The target is a DUF4332 domain-containing protein from Cyanobacteriota, or possibly one domain of it: MKQSNWLIEELPGLSQDEINNLKNNGFTTTLALVKQGKTPQEKLILAQKLQVHVQYVNKWVALADLARIPSVGTEYSGLLLHAGIASVVQLSTTPPHRLHKQILRLQVATLQRRDLCPAVEQVNEWVEQAKKLSVRS

The starting design is a 66-residue minibinder: SAEERDRRGFERHLRAVRRVMREADGKTVEETKAALAEVLNSGDGLSRKKQNRLQHYVLYALAELQ

In silico complex, binder last:
């Protein structure tokens, strides 16, 4: 299974200034960002280069990492992060029914849009693809 | 094209989220939450992919109100 690569502006939750900053420093794609932010030390170096707090780099790398999963992409990476999933590795070990319940709580309690909640089968697919990427990387 | 209309509609809704957050200072948290919910609900004409992306922006905006 091939991982997905996106233009950095397709990630959710970045301002235009943040997108421009990343692009000006050579991070035009999500895989470029993941490649340079694999370790806590690499994320600190990135934060210094980008002149931002490391917590922003942590969030952006997490979004980019999750977006590598084809069934997640930029469509669901933000939802997963908000549900407490910050990496492909973490997703690969997360029970799908537990994750689905967390997302349903967000959809009902926070958004009042149960109809937008992904089906449990879709969450199963995310976890299974995460496992495939974790074995290969 | 339909894809271009979908993309422009999505961008309009993102700008609406940002406007709601800029105007939040003069409103209660409940008023701002209701405005964010209205932006999300007005996006029902967007493609499912764009609806899913829009809801993430709304979730992040709601978290900022906390």
């Amino acid at each position: 299974m091939k991982q997905s690569n996106w233009l950095i502006e397709e990630l959710p939750g970045l301002s235009q200034d943040e997108i421009n900053n990343l692009k000006n420093n050579g991070f035009t794609t999500t895989l470029a960002l993941v490649k340079q932010g694999k370790t806590p030390q690499e994320k600190l170096i990135l934060a210094q280069k980008l002149q931002v707090h490391v917590q922003y780099v942590n969030k952006w790398v997490a979004l980019a990492d999750l977006a590598r999963i084809p069934s997640v992409g930029t469509e669901y990476s933000g939802l997963l992060l908000h549900a407490g999933i910050a990496s492909v590795v973490q997703l690969s070990t997360t029970p799908p029914h537990r994750l689905h319940k967390q997302i349903l709580r967000l959809q009902v309690a926070t958004l009042q849009r149960r109809d937008l909640c992904p089906a449990v089968e879709q969450v199963n697919e995310w976890v299974e693809q995460a496992k495939k990427l974790s074995v290969r990387s | 094209s339909a894809e271009e209309r979908d993309r422009r509609g999505f961008e309009r809704h993102l700008r609406a989220v940002r406007r709601v957050m800029r105007e939040a200072d003069g409103k209660t948290v409940e008023e701002t939450k209701a405005a964010l919910a209205e932006v999300l609900n007005s996006g029902d004409g967007l493609s499912r992919k764009k609806q899913n992306r829009l809801q993430h922006y709304v979730l992040y905006a709601l978290a900022e109100l906390q």

The binder's third helix lies across the site, meeting the target's Pro12 and Gly13 loop, the stretch from Glu75 to His82, and the hydrophobic Leu111 and Leu116. The binder's second helix and the loop after it sit beside the target's Leu111 and Arg113.

All structures and binding changes here are computed, not measured. Each round edits the parent, meaning the best design so far, and edited positions always belong to the binder.

Problem 1. In the third helix, Gln51 grazes the target's Leu116, while Asn52 packs and hydrogen-bonds with the target's Glu75 and Tyr76. Suppose Gln51Ile and Asn52His are introduced. What happens to binding?

Solution. Predicted binding stays put, and the parent is kept. Ile51 rests against the target's Leu116, while His52 keeps the packing but loses both hydrogen bonds. Gains and losses may roughly cancel.

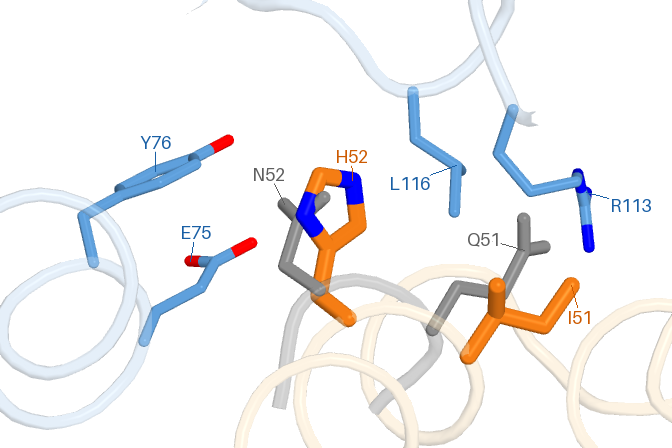
Gln51Ile and Asn52His beside the target's Glu75, Tyr76 and Leu116, with old side chains gray, new ones orange and target residues blue. These views use one predicted model apiece and draw its polar contacts as dashes; the text counts only contacts that most of the models share.

Problem 2. Asn41, in the second helix, hydrogen-bonds to the target's Arg113, and Arg53, in the third, to the target's backbone at Glu10. If Asn41Gln and Arg53Ser were made, would binding suffer?

Solution. Yes, binding is predicted to suffer, and both edits are dropped. The variant cannot be placed reliably on the target, so its contacts are unknown, and neither edit can be blamed alone.

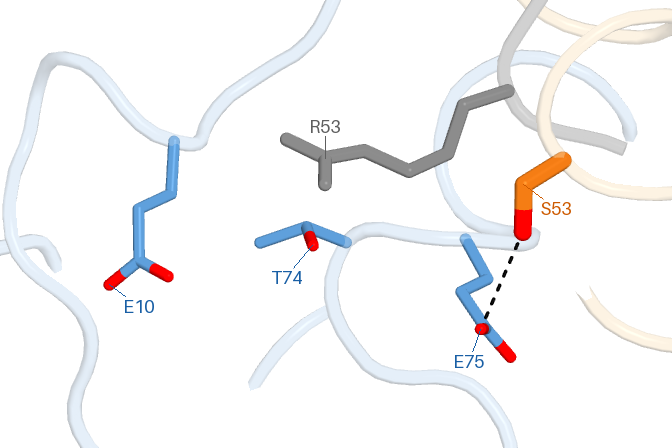
Arg53Ser near the target's Glu10, Thr74 and Glu75.

Problem 3. Leu40, in the second helix, leans on the target's Leu111. Where does the Leu40Val variant land relative to the parent?

Solution. Below it in predicted binding, so leucine stays. No trustworthy arrangement of the complex emerges. Valine is shorter and less suited to helices, so it may fail to reach the target's leucine.

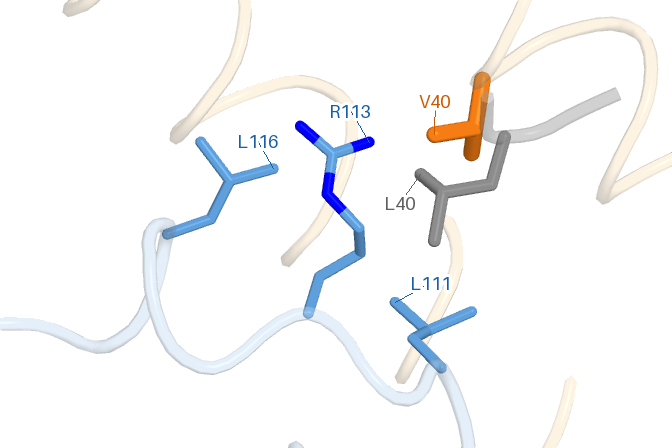
Leu40Val with the target's Leu111, Arg113 and Leu116.

Problem 4. Arg53 bonds to the target's Glu10 backbone. One turn along, His56 hydrogen-bonds to the target's Glu75 backbone and nestles against its Tyr76, Gly78 and Leu79. What's the likely effect of Arg53Ala with His56Arg?

Solution. A loss in binding is predicted, and the parent stands. The modelled placement is uncertain. A long arginine may fit poorly where the compact ring sits, but this round cannot separate that from shortening residue 53.

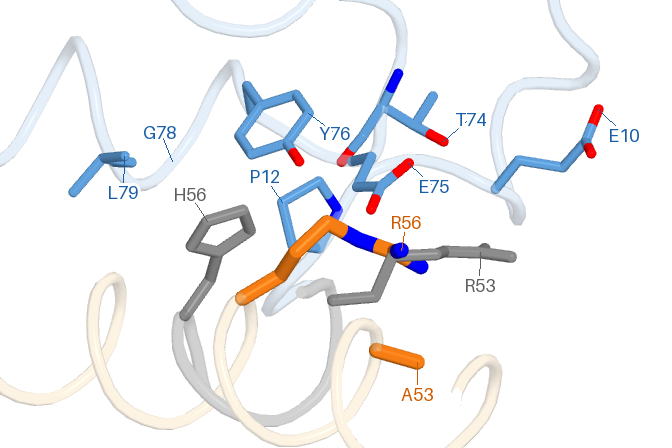
Arg53Ala and His56Arg among the target's Glu10, Glu75, Tyr76, Gly78 and Leu79.

Problem 5. Arg48, in the third helix, only brushes the target's Leu116, while His56 lies against the target's Tyr76, Gly78 and Leu79. What happens to binding with Arg48Phe and His56Lys?

Solution. Computed binding decreases, and neither edit is kept. Again there is no dependable structure to read. Both rounds that replace His56 with a long, positive side chain lose ground, which suggests a preference for histidine, though each includes a second edit.

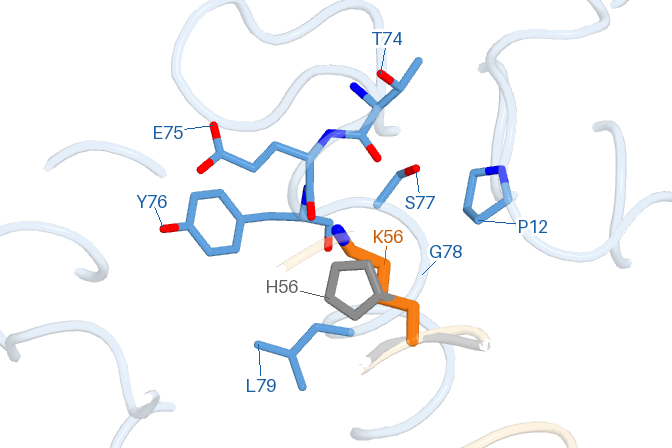
His56Lys, laid onto the parent's pose, near the target's Glu75, Tyr76, Gly78 and Leu79.

Problem 6. Asp44, in the loop between the second and third helices, forms a salt bridge with the target's Arg113. If Asp44Arg were made, would binding suffer?

Solution. No, predicted binding actually improves greatly, and this variant becomes the parent. Arg44 forms a salt bridge with the target's Asp115 and lies against its Arg113, which also gains packing and a backbone hydrogen bond with binder Leu40. Arginines can stack despite their like charges, and the nearby aspartate probably offsets the repulsion.

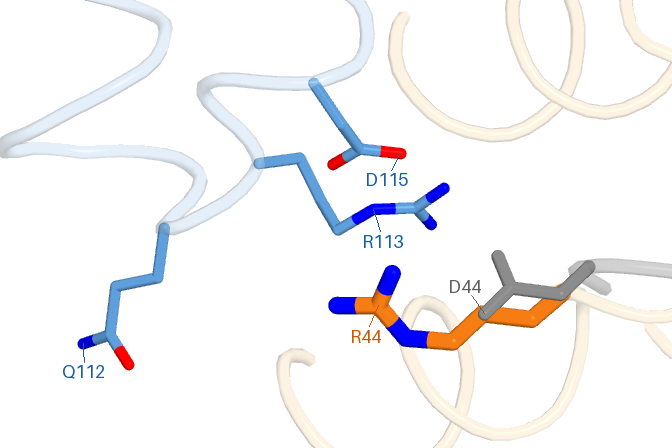
Asp44Arg beside the target's Gln112, Arg113 and Asp115.

Problem 7. Val58, in the third helix, makes glancing contact with the target's Leu111. Where does Val58Ile land relative to the parent?

Solution. On par in the prediction, so valine remains. Isoleucine touches the target's Leu111 just as lightly, and its extra carbon seems to add little.

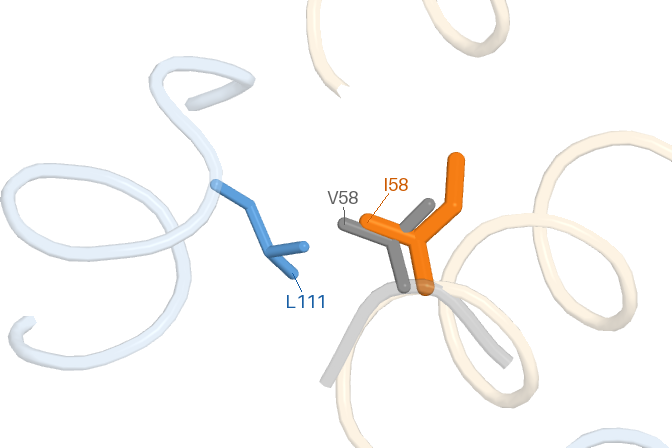
Val58Ile next to the target's Leu111.

Problem 8. Arg44 lies along the target's Arg113 and pairs with its Asp115. What's the likely effect of Arg44Glu?

Solution. A large loss in binding is predicted, and arginine stays. The variant's position on the target is unresolved, but a negative side chain cannot keep the salt bridge to the target's Asp115 and may be repelled by it.

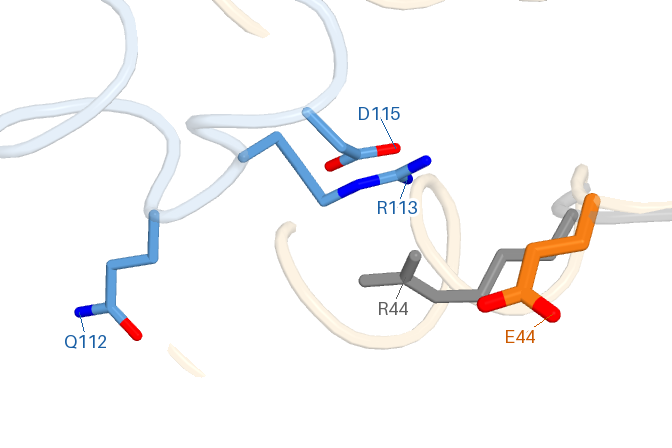
Arg44Glu with the target's Gln112, Arg113 and Asp115.

Problem 9. In this parent, Gln51 hydrogen-bonds to the target's Arg113 and packs against its Leu116. Leu62, late in the third helix, rests on the target's Thr110. Suppose Gln51Met and Leu62Lys go in. What happens to binding?

Solution. Modelled binding decreases, so the parent is retained. Met51 still meets the target's Leu116, and Lys62 hydrogen-bonds to the target's Thr110 backbone. Elsewhere, binder Arg44 loses its packing and salt bridge, and binder Leu40 leaves the target's Leu111. These indirect losses may explain the decline, whichever edit causes them.

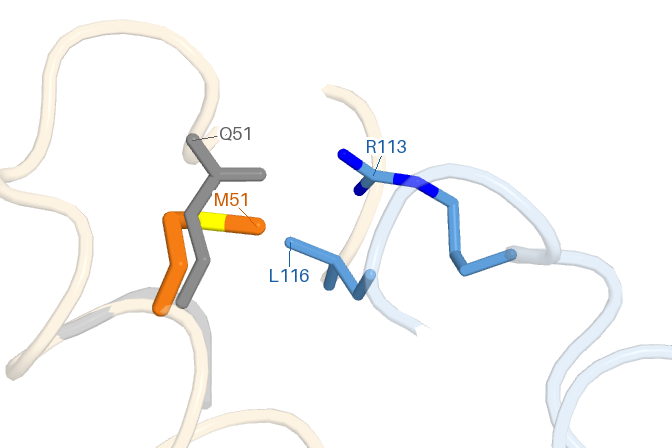
Gln51Met near the target's Arg113 and Leu116.

Problem 10. Arg44 engages the target's Arg113 and Asp115, while Ala63, near the end of the third helix, skims the target's His82. If Arg44Asn and Ala63Tyr were made, would binding suffer?

Solution. Yes, predicted binding suffers badly, and both edits are discarded. Asn44 hydrogen-bonds to the target's Arg113 but makes no salt bridge, and Tyr63 still scarcely reaches the target's His82. Losing the bridge is a plausible cause, although the edits are not separated.

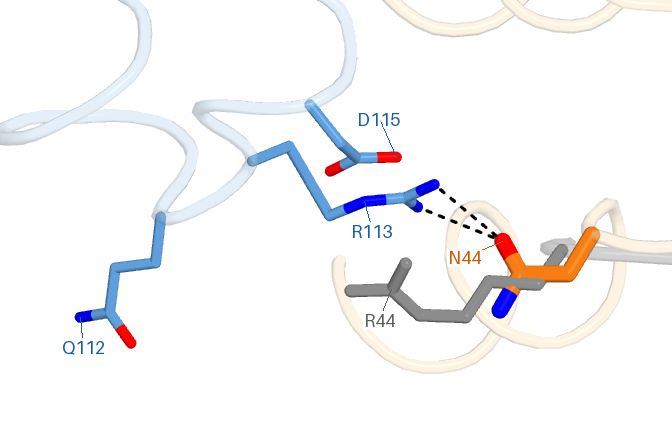
Arg44Asn beside the target's Gln112, Arg113 and Asp115.

Problem 11. The parent's Arg44 still packs against the target's Arg113 and bridges to its Asp115. Where does Arg44Gln land?

Solution. Far below the parent in computed binding, so it is not kept. Gln44 hardly contacts the target's Arg113. Binder Arg48 picks up a salt bridge with the target's Asp115, apparently without compensating. Since a neutral replacement also fares poorly, arginine's combination of reach and positive charge seems to matter.

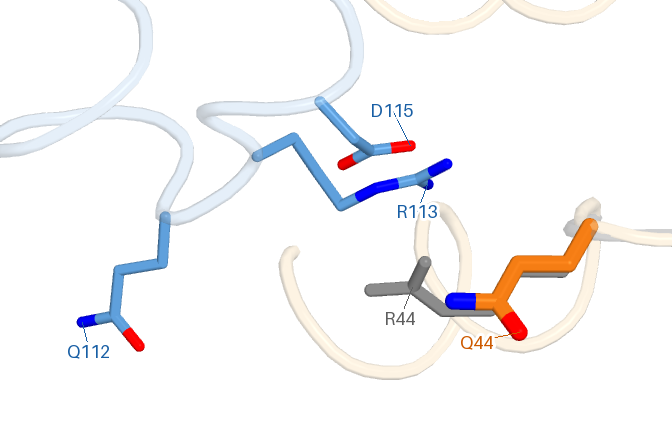
Arg44Gln with the target's Gln112, Arg113 and Asp115.

Problem 12. Arg48 hydrogen-bonds to the target's Asp115 backbone and lies on its Leu116. Tyr60, in the third helix, contacts the target's Gly13 and His82. What's the likely effect of Arg48Phe with Tyr60Leu?

Solution. A steep loss in binding is expected, and the parent stands. Phe48 keeps the packing but cannot make the hydrogen bond, and Leu60 reaches only the target's Gly13. Binder Gln51 and Asn52 also lose some packing. The cost may come from either edit or both.

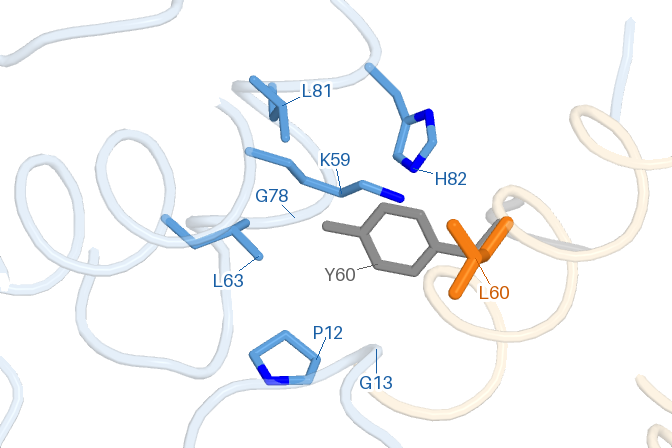
Tyr60Leu among the target's Gly13, Lys59 and His82.

Problem 13. Tyr60 sets its ring against the target's Gly13 and His82. If Tyr60Asp were made, would binding suffer?

Solution. No, it is predicted to improve sharply, and Asp60 joins Arg44 in the new parent. The aspartate forms a salt bridge with the target's Lys59 and a hydrogen bond with its His82. This patch seems to reward a complementary charge more than hydrophobic bulk.

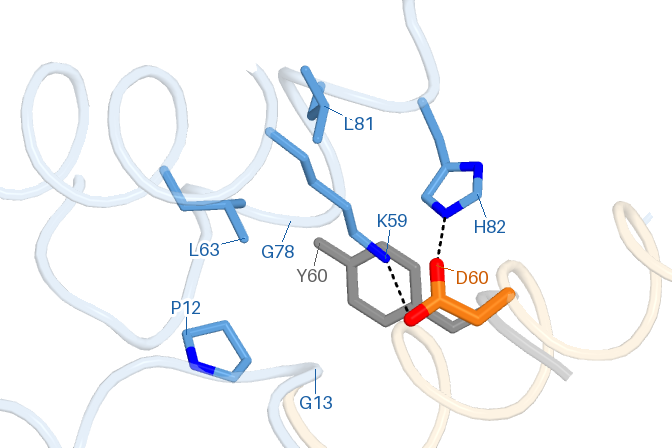
Tyr60Asp near the target's Gly13, Lys59 and His82.

Problem 14. Arg48 bonds to the target's Asp115 backbone and packs against its Leu116. Suppose Arg48Lys is introduced. What happens to binding?

Solution. Predicted binding holds about steady, and the parent is unchanged. Lys48 only brushes the target's Glu75, Tyr76 and Leu116. The contacts do not explain why this costs so little, though the retained positive charge may help.

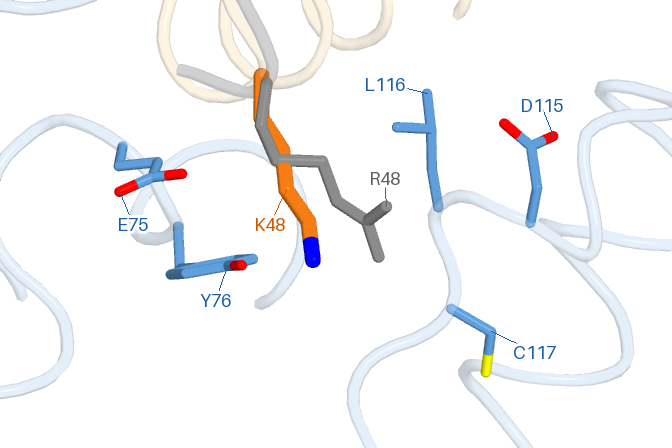
Arg48Lys with the target's Glu75, Tyr76, Asp115 and Leu116.

Problem 15. Gln51 hydrogen-bonds to the target's Arg113 and touches its Leu116. Where does Gln51Ala land relative to the parent?

Solution. About level in modelled binding, so glutamine stays. Ala51 still packs against the target's Leu116, which suggests that the glutamine's hydrogen bond contributes little overall.

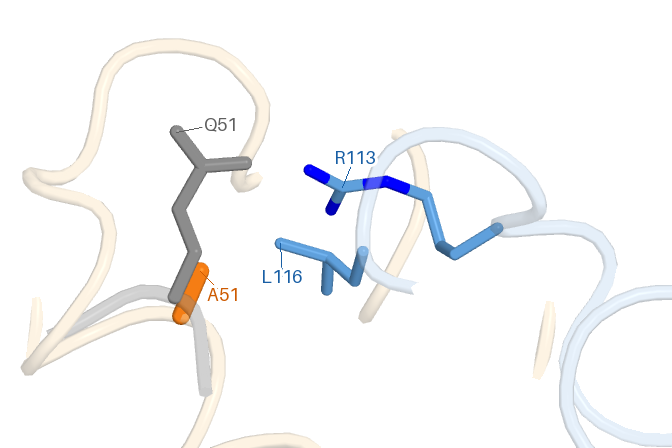
Gln51Ala beside the target's Arg113 and Leu116.

Problem 16. In the current parent, Val58 sits against the target's Leu111. What's the likely effect of Val58Tyr?

Solution. A loss in binding is predicted, and valine is retained. Tyr58 also contacts the target's Leu111, and binder His56 gains a hydrogen bond to the target's Gly78 backbone, but binder Leu40 loses its backbone bond to the target's Arg113. The bulky ring may nudge the neighboring helix out of position.

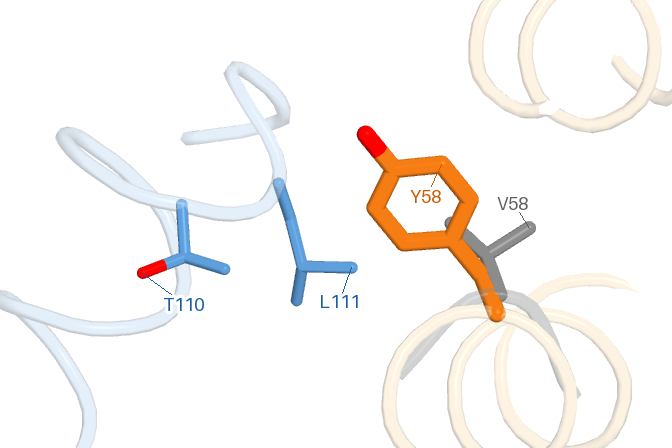
Val58Tyr next to the target's Thr110 and Leu111.

Problem 17. Ala37, in the second helix, just reaches the target's Gln112, and Arg53 hydrogen-bonds to the target's Glu10 backbone. What happens to binding with Ala37Leu and Arg53Ile?

Solution. Predicted binding increases greatly, and both edits are carried forward. Leu37 packs against the target's Leu111 and Gln112, while Ile53 trades the hydrogen bond for contact with the target's Pro12. Each probably buries more nonpolar surface, but their shares of the gain are unknown.

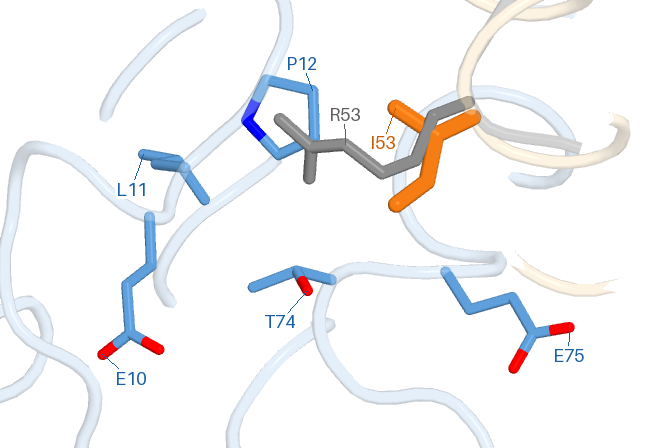
Arg53Ile near the target's Glu10, Leu11 and Pro12.

The best design overall carries Ala37Leu, Asp44Arg, Arg53Ile and Tyr60Asp. Its interface is modelled with confidence, and it is predicted to bind far better than the starting design: SAEERDRRGFERHLRAVRRVMREADGKTVEETKAALLEVLNSGRGLSRKKQNILQHYVLDALAELQ

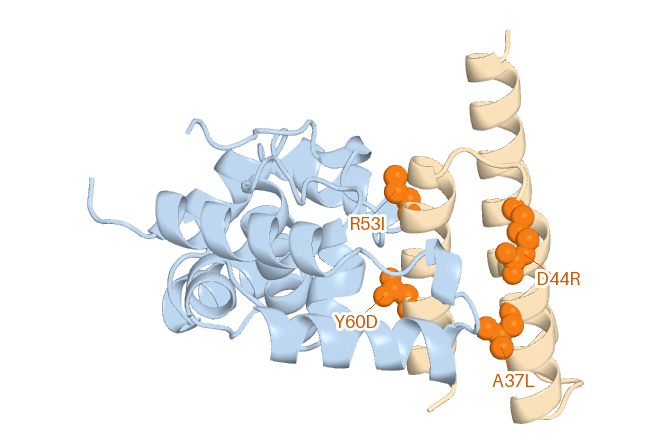
The final complex, with the target pale blue, the binder pale orange and side chains that differ from the start as orange spheres.

Against this target, the predictions most clearly favor two charged residues on the binder. Position 44 calls for arginine, which packs against the target's Arg113 while reaching its Asp115. Position 60 calls for aspartate, facing the target's Lys59 and His82. Each is supported by a large gain from a single edit.

The predictions also favor aliphatic side chains around the target's Leu111, supplied by binder Leu37, Leu40, Val58 and Leu59, and on the target's Pro12, supplied by binder Ile53. Leu37 and Ile53 are supported only as a pair. The binder's Asn52, Gln55, His56 and Tyr57 fill much of the remaining interface, though none is tested alone. There is some freedom at binder positions 48, 51 and 58, which tolerate lysine, alanine and isoleucine respectively.

The predictions disfavor an acid or a neutral amide at binder position 44, the shorter valine at 40 and a bulky tyrosine at 58. On weaker evidence from paired edits, they also argue against arginine or lysine at 56, serine or alanine at 53, phenylalanine at 48, and methionine at 51 combined with lysine at 62.